# Fitting a helical minibinder to a PARCEL domain

The surface this binder covers is a patch of loops near the N-terminus of a PARCEL domain protein from Mycoplasma leachii. It mixes hydrophobic and polar side chains with stretches of exposed backbone.

Target sequence: MAGLFAGAENFNQSLNSWNVSKVAQMSYMFHEAKKFNQHLDKWNVSSVIDMESMFLGAESFNGKIDNWNVQNVNRLGEMFLSAVKFSQNLSKWKIKENVFKNSSNIFDKTYGYKKEVSEAWERNK

Starting minibinder, 87 residues: MSVEERAFYKMLKAIEEKAKEASPEDREAYEEVARRVRESLEKGDANEAFLVSMHLMADAFKKGLKEVGEEVRRLLREVIMEVDAAQ

Backbone model:
Amino acid sequence: MAGLFAGAENFNQSLNSWNVSKVAQMSYMFHEAKKFNQHLDKWNVSSVIDMESMFLGAESFNGKIDNWNVQNVNRLGEMFLSAVKFSQNLSKWKIKENVFKNSSNIFDKTYGYKKEVSEAWERNK
Amino acid sequence: MSVEERAFYKMLKAIEEKAKEASPEDREAYEEVARRVRESLEKGDANEAFLVSMHLMADAFKKGLKEVGEEVRRLLREVIMEVDAAQ
């Protein structure tokens, strides 16, 4: 359980100023960070290969991440599972076909989810 | 010295104190964190201190050094909160 903010239920500070361009592993980073709701649109995530469960149970999160380059991500399972307020439009993300097909429960119990996002990912391969 | 660098020097001091109290195996891990963070700060690179701290936190957990991993995580969260509060 190596996620930096995993279980940080009251954490809600801006992280946008930190340079993450060399980070490869972001799995579980905000797992159960229940109050976290900050934009992450300045993060360069192009080196990240693992985002599994990154926002699992991050119940308040709806920060801007639509501009992220996720082309190198190999794991997306449960990324937004129970991120109940998450509703950002991720339709422009380019997801590897095998990653999308093999990733389970990405948006389960995410009430802001729009199915056109996953439909766009299927078209944009 | 930037706010970020001052916050990491506080973290460095806390890590060095933990190393004195630690078991031999935990001490070695704490000393590696201190060494890498100090190297980054001597170059004036607080962002590298941030990245290396995250890497070594994850490495400690992978090696089964749970107390080291949790302490580094706690201190790194404190750095982040201090930096944010200064803005």

All structures and outcomes here are computational predictions, with no experimental measurements behind them. Each design is compared with its parent, the best design so far. Target residues are labelled as such, and all others belong to the binder.

## 1. R73W

R73, on helix 4, hydrogen-bonds to the backbone of target G3 and rests against target L4. With tryptophan there, the design ranks far worse, so the starting design remains the parent.

No reliable binding arrangement emerges. A rigid indole probably cannot reproduce the way arginine reaches into the loop and donates hydrogen bonds.

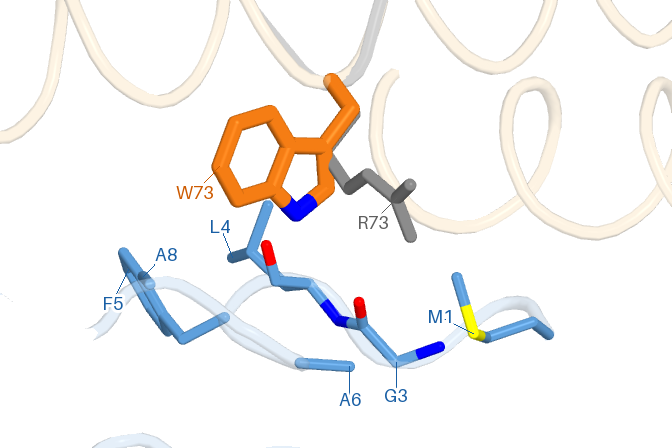
R73W laid onto the parent's pose beside target M1, G3, L4, F5 and A6, with the old side chain gray, the new one orange and target residues blue. These views use one predicted model apiece and draw its polar contacts as dashes; the description keeps to bonds found in a majority of the models.

## 2. E4K + H55D

E4, on helix 1, only grazes target W18, and H55, on helix 3, has no lasting target contact. Predicted binding is improved, and this design becomes the parent.

K4 lies against target W18 and hydrogen-bonds to the backbone of target S17. Lysine suits such a spot, with a hydrocarbon stem for the ring and an amine for the backbone. D55 has no steady partner, though its contribution cannot be excluded.

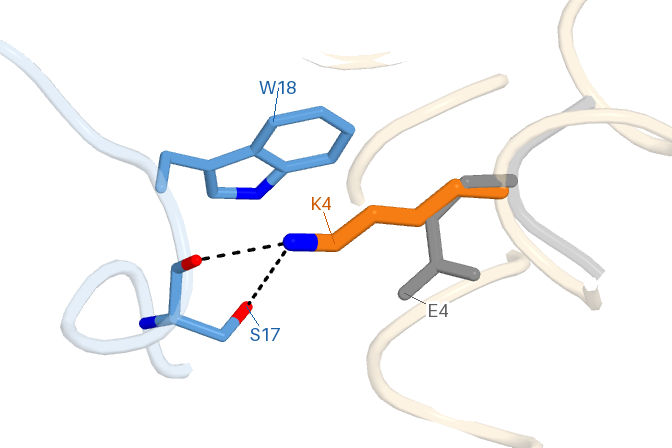
E4K beside target S17 and W18.

## 3. L51A

L51, on helix 3, brushes target N19, K22 and V23. Alanine is predicted to stabilize the complex and is carried forward.

A51 nestles against target K22 and V23. Around it, D45 gains a salt bridge to target K22, M54 reaches target M29, and D55 bonds to the backbone of target Q25. In exchange, K4 and N47 lose their backbone hydrogen bonds, and I80 leaves target F11. Leucine was probably propping the helix away from the surface.

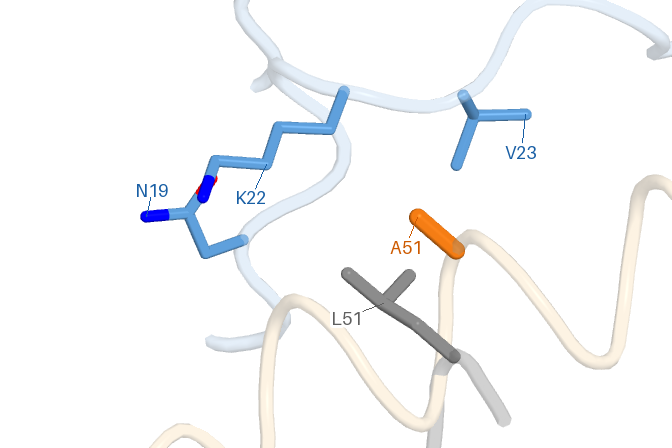
L51A beside target N19, K22 and V23.

## 4. K4A + F61R + K62R + I80V

K4 touches target W18. On helix 3, F61 meets target A2, while K62 hydrogen-bonds to target Q25 and forms a salt bridge with target D50. I80, on helix 4, contacts target F5, L15 and W18. The combination ranks far worse and is dropped.

A4 and R62 disengage, V80 loses target L15, and R61 bonds to the backbone of target A2. Losing the lysine contacts is a plausible cause, but no edit is isolated.

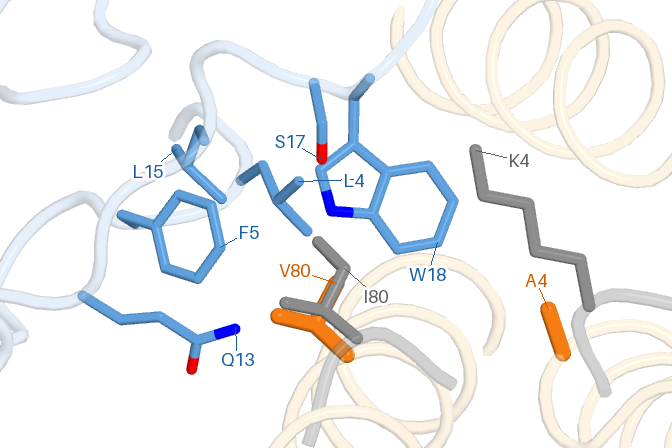
I80V and K4A with target F5, L15, S17 and W18.

## 5. E48T + F50L + A51K + L76I

On helix 3, E48 pairs with target K22, F50 touches target L4 and W18, and A51 sits against target K22 and V23. L76, on helix 4, meets target L4. Predicted binding is sharply reduced, and the parent stays.

The salt bridges to target K22 disappear, L50 loses target L4, and M54 leaves target V23 and M29. One possible reason is that K51 puts bulk and positive charge beside the target's own lysine.

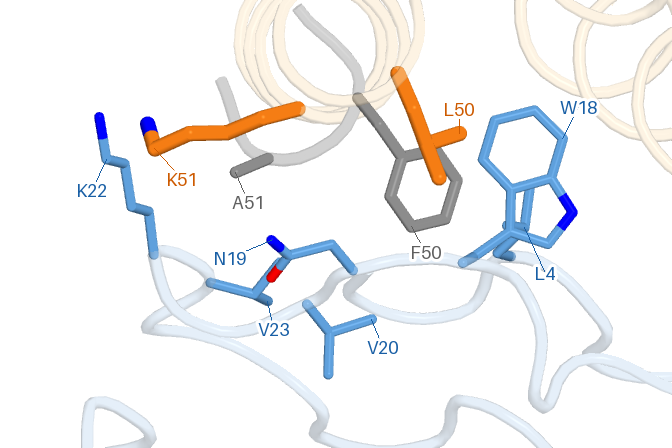
F50L and A51K with target L4, W18, K22 and V23.

## 6. D26N + D84Q

D26, on helix 2, makes no steady target contact, while D84, on helix 4, hydrogen-bonds to target Q13. This pair ranks better and gives the next parent.

Q84 hydrogen-bonds to target W18 and the backbone of target S14. Glutamine reaches farther than aspartate and can donate as well as accept. That may explain the gain, although N26, still outside the interface, is not tested alone.

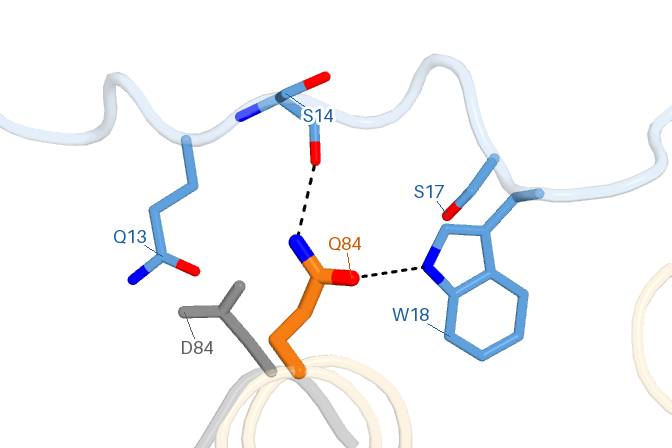
D84Q beside target Q13, S14, S17 and W18.

## 7. Y30F

Y30 sits on helix 2, away from the target. Removing its hydroxyl leaves predicted binding essentially unchanged, and the edit is not kept. F30 makes no target contact either, so the interface probably has little to respond to.

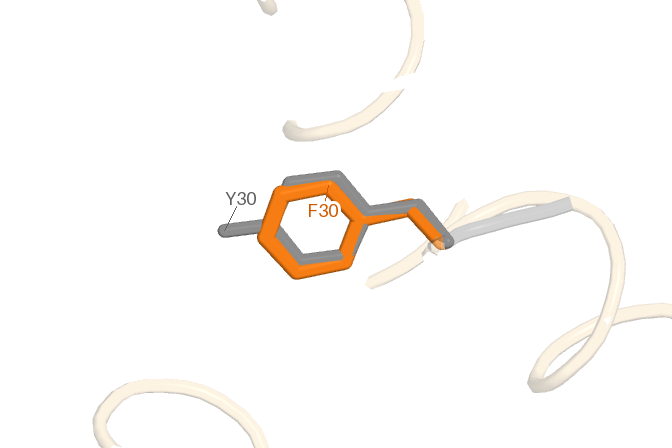
Y30F, with no target residue close enough to draw.

## 8. A14G + V37L

Neither A14 on helix 1 nor V37 on helix 2 engages the target. The design ranks about level with the parent, which is retained.

Both new residues stay out of the interface. F50 slips off target L4, suggesting that this contact matters little.

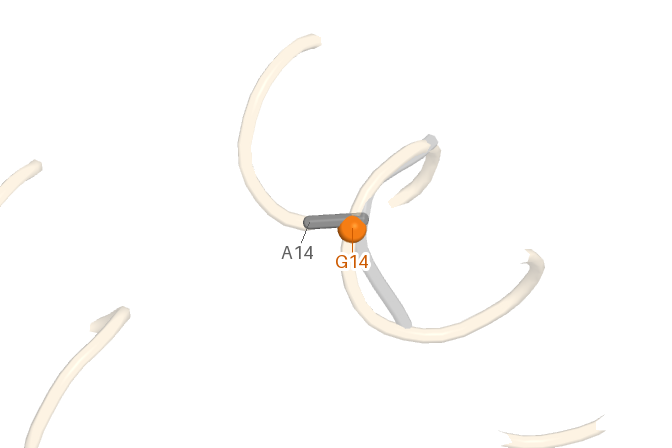
A14G, with no target residue near enough to show.

## 9. M54T + I80W

M54, on helix 3, lies across target L4, V23 and M29, and I80 meets target L4, F5 and W18. These edits are predicted to destabilize the complex and are discarded.

Short T54 only skims the surface. W80 contacts target F5, F11, L15 and W18, but Q84 loses its hydrogen bond to target W18. The larger ring may disturb its neighbor, or fail to offset the missing methionine.

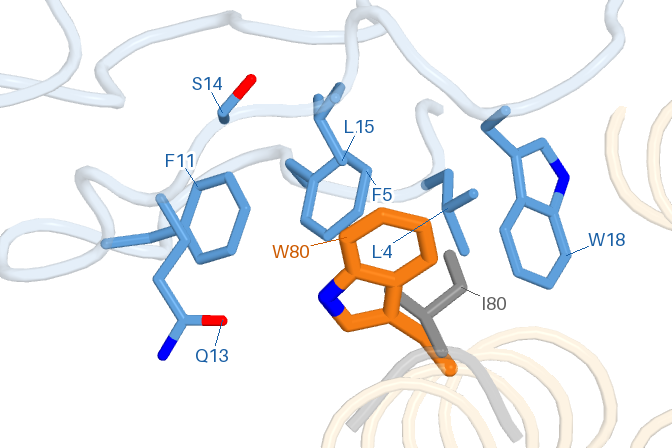
I80W among target L4, F5, F11, L15 and W18.

## 10. F50L

F50 touches target L4, W18 and V23. With leucine, predicted binding is about the same, and the parent stands.

L50 keeps only target W18, and M57 loses target G3. The aromatic ring appears dispensable, which points to the other edits as the trouble in design 5.

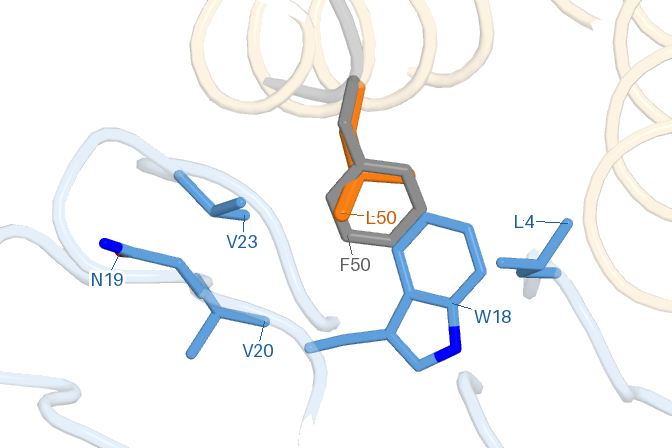
F50L beside target L4, W18 and V23.

## 11. V37L + F50L + L56Y + R77I

V37 and helix 3's L56 have no steady target partners, and F50 touches target L4, W18 and V23. R77, on helix 4, bonds to the backbone of target L4 and A6 and leans on target L4 and F5. The result ranks better, and all four edits are carried forward.

L50 and I77 make only glancing contact, and L37 and Y56 nothing lasting. However, R73 takes over the backbone bonds to target L4 and A6, and M81 settles against target F5, while M54 leaves target L4. Removing a neighboring arginine may free R73 to grip the loop, though the credit belongs to the set.

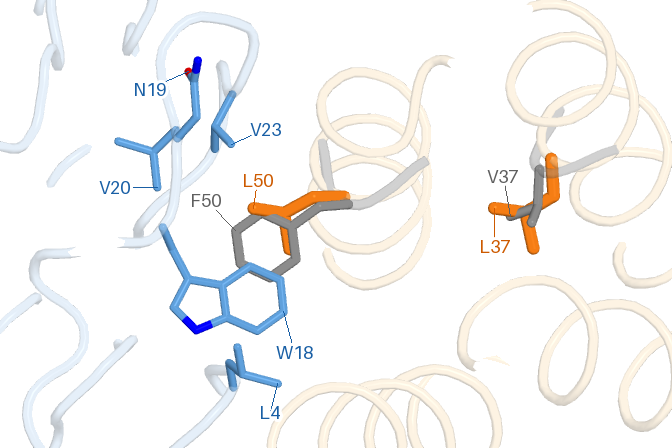
F50L and V37L with target L4, W18, N19, V20 and V23.

## 12. M54N + F61W + K62Q + Q84F

M54 contacts target V23 and M29, and F61 covers target M1 and A2. K62 engages target M1, Q25 and D50, while Q84 hydrogen-bonds to target Q13, S14 and W18. Predicted binding is greatly reduced, so nothing is kept.

The binder cannot be placed with confidence, leaving no contacts to explain the result. Chemically, the edits remove a hydrophobic chain at 54, a charge at 62 and an amide at 84, any of which could matter.

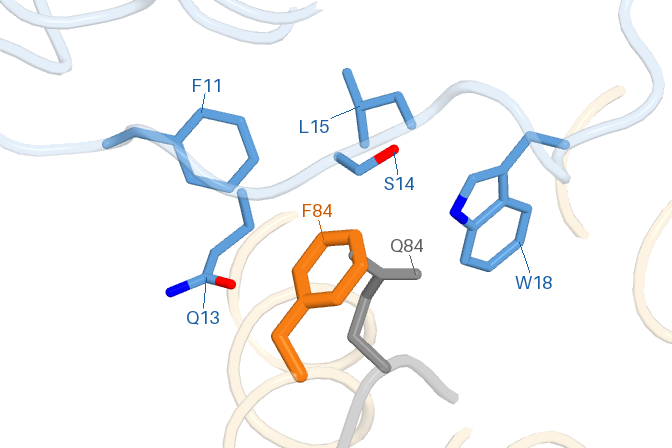
Q84F with target F11, Q13, S14, L15 and W18.

## 13. D55E + I77L

D55 fits against target A24 and Q25 and hydrogen-bonds to their backbone, while I77 grazes target L4. The design ranks worse and is set aside.

L77 gains packing against target L4 and F5, but M81 loses target F5, and E55 gives up the backbone bonds. An extra methylene probably carries the carboxylate past its partners, although the leucine may share the blame.

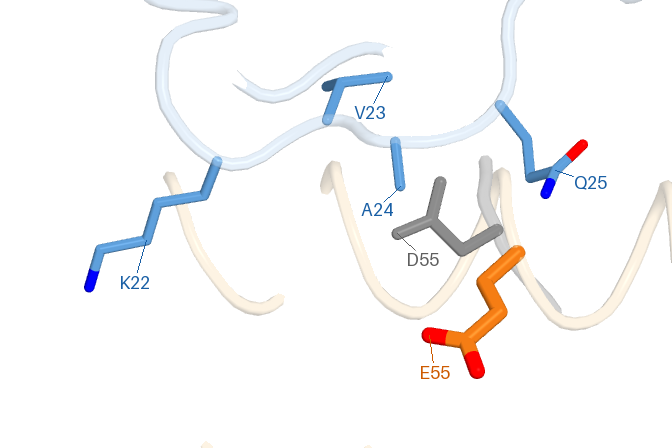
D55E beside target K22, V23, A24 and Q25.

## 14. K62R + Q84R

K62 touches target M1, bonds to target Q25 and pairs with target D50. Q84 bonds to target Q13, S14 and W18. Together the arginines are predicted to destabilize the complex strongly, and the parent is retained.

R62 keeps the bond to target Q25 but loses the salt bridge, and R84 merely rests against target Q13. These sites seem to depend on side-chain geometry as well as polarity.

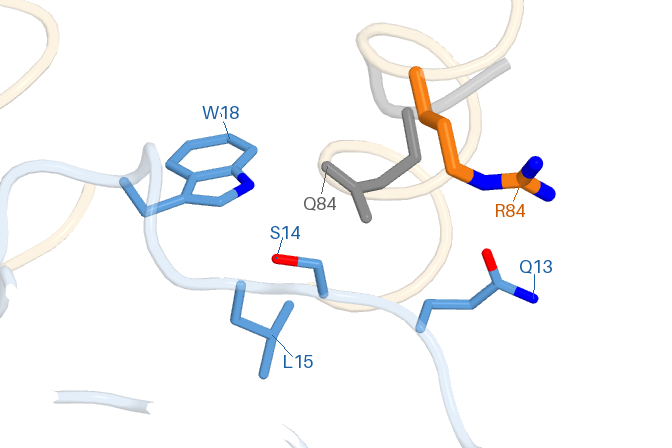
Q84R beside target Q13, S14, L15 and W18.

## 15. R73L + I80W

R73 hydrogen-bonds to the backbone of target G3, L4 and A6, and I80 contacts target F5 and W18. This design ranks far worse and goes no further.

The binder shifts, bringing W80 against target F11, L15, W18 and M29 and pulling M57 off target G3 and L4. Leucine's side chain cannot hydrogen-bond, so the loop probably loses its anchor, consistent with design 1. Tryptophan's bulk may add to the displacement.

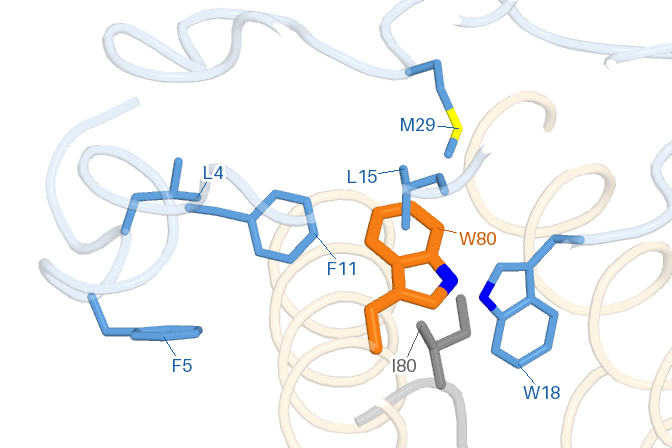
I80W with target F5, F11, L15, W18 and M29.

## 16. E48N + I80V

E48 forms a salt bridge with target K22, and I80 lies against target F5 and W18. Predicted binding is roughly unchanged, and neither edit is adopted.

N48 still touches target K22, and V80 keeps the same aromatic partners. This salt bridge looks optional, and valine seems unlikely to be the main problem in design 4.

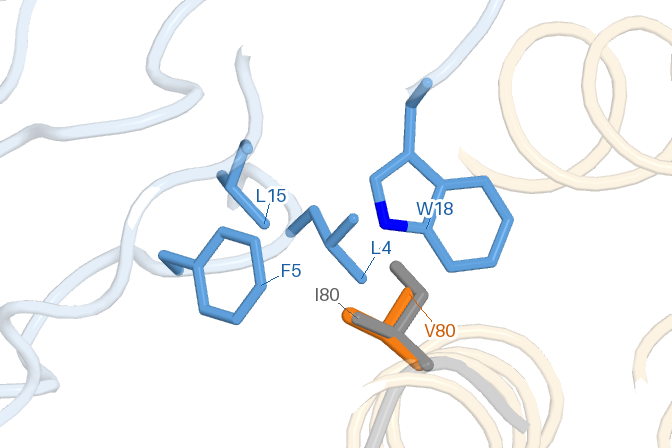
I80V beside target L4, F5, L15 and W18.

## 17. K4A + E48D

K4 lies on target W18, and E48 pairs with target K22. Shortening both reduces predicted binding sharply, leaving the parent in place.

There is no dependable pose to interpret. Since position 48 tolerates asparagine in design 16, and K4A also appears in design 4, suspicion falls on the lost lysine. An effect of aspartate remains possible.

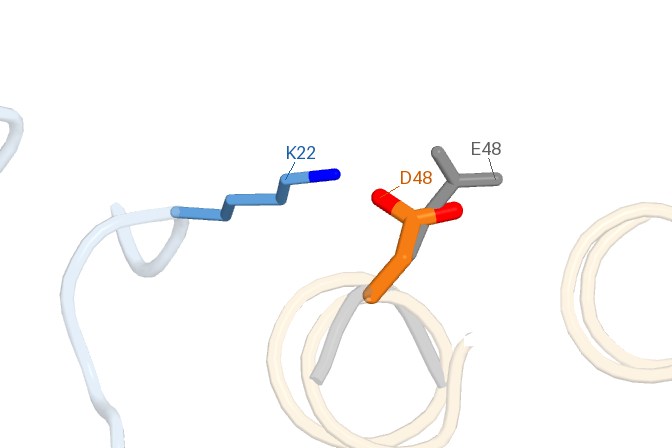
E48D laid onto the parent's pose beside target K22.

## 18. N47Q + D55Q + K62L + Q84Y

N47, on helix 3, touches target N19, and D55 holds the backbone of target A24 and Q25. K62 engages target M1, Q25 and D50, and Q84 bonds to target Q13, S14 and W18. The design ranks far worse and is dropped.

Q47 gains a hydrogen bond to target N19, but Q55 disengages, L62 keeps only target M1, and Y84 just rests on target Q13. The polar contacts lost probably outweigh the gain.

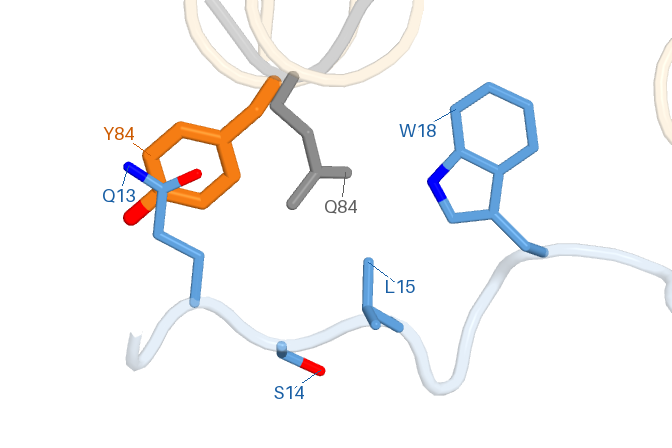
Q84Y beside target Q13, S14, L15 and W18.

## What this target wants from a binder

Design 11 is the best overall, ranking far better than the start with a confidently predicted interface. It carries E4K + D26N + V37L + F50L + L51A + H55D + L56Y + R77I + D84Q.

Final sequence: MSVKERAFYKMLKAIEEKAKEASPENREAYEEVARRLRESLEKGDANEALAVSMDYMADAFKKGLKEVGEEVRRLLIEVIMEVQAAQ

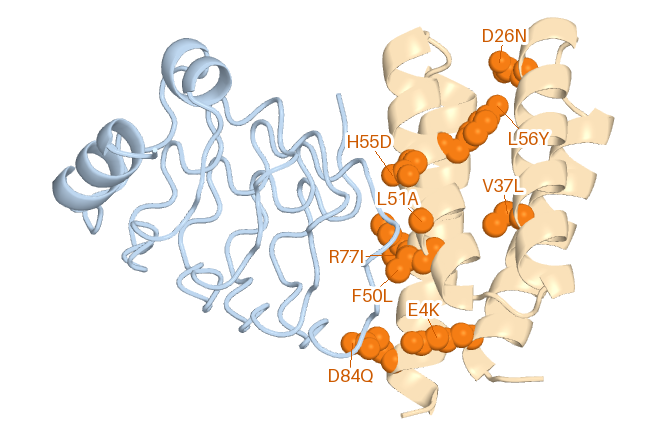
The final complex, with the target pale blue, the binder pale orange and side chains that differ from the start as orange spheres.

The predictions favor a binder that sits close to these loops and hydrogen-bonds to their backbone. Single edits give the clearest support to arginine at 73, which holds target G3, L4 and A6, and to a small alanine at 51, against target K22 and V23.

Combined edits point to aspartate at 55 for the backbone of target A24 and Q25, lysine at 62 for target Q25 and D50, glutamine at 84 for target Q13, S14 and W18, and lysine at 4 along target W18. For hydrophobic packing, they favor methionine at 54 over target V23 and M29, and isoleucine or valine at 80 against target F5 and W18. The ring at 50, the charge at 48 and the arginine at 77 appear dispensable.

The predictions disfavor replacing R73 or adding bulk at 51. Designs with tryptophan at 80, alanine at 4 or short polar residues at 54 also rank lower, as do those with the charge-preserving D55E or K62R, though each of these is seen only alongside other edits.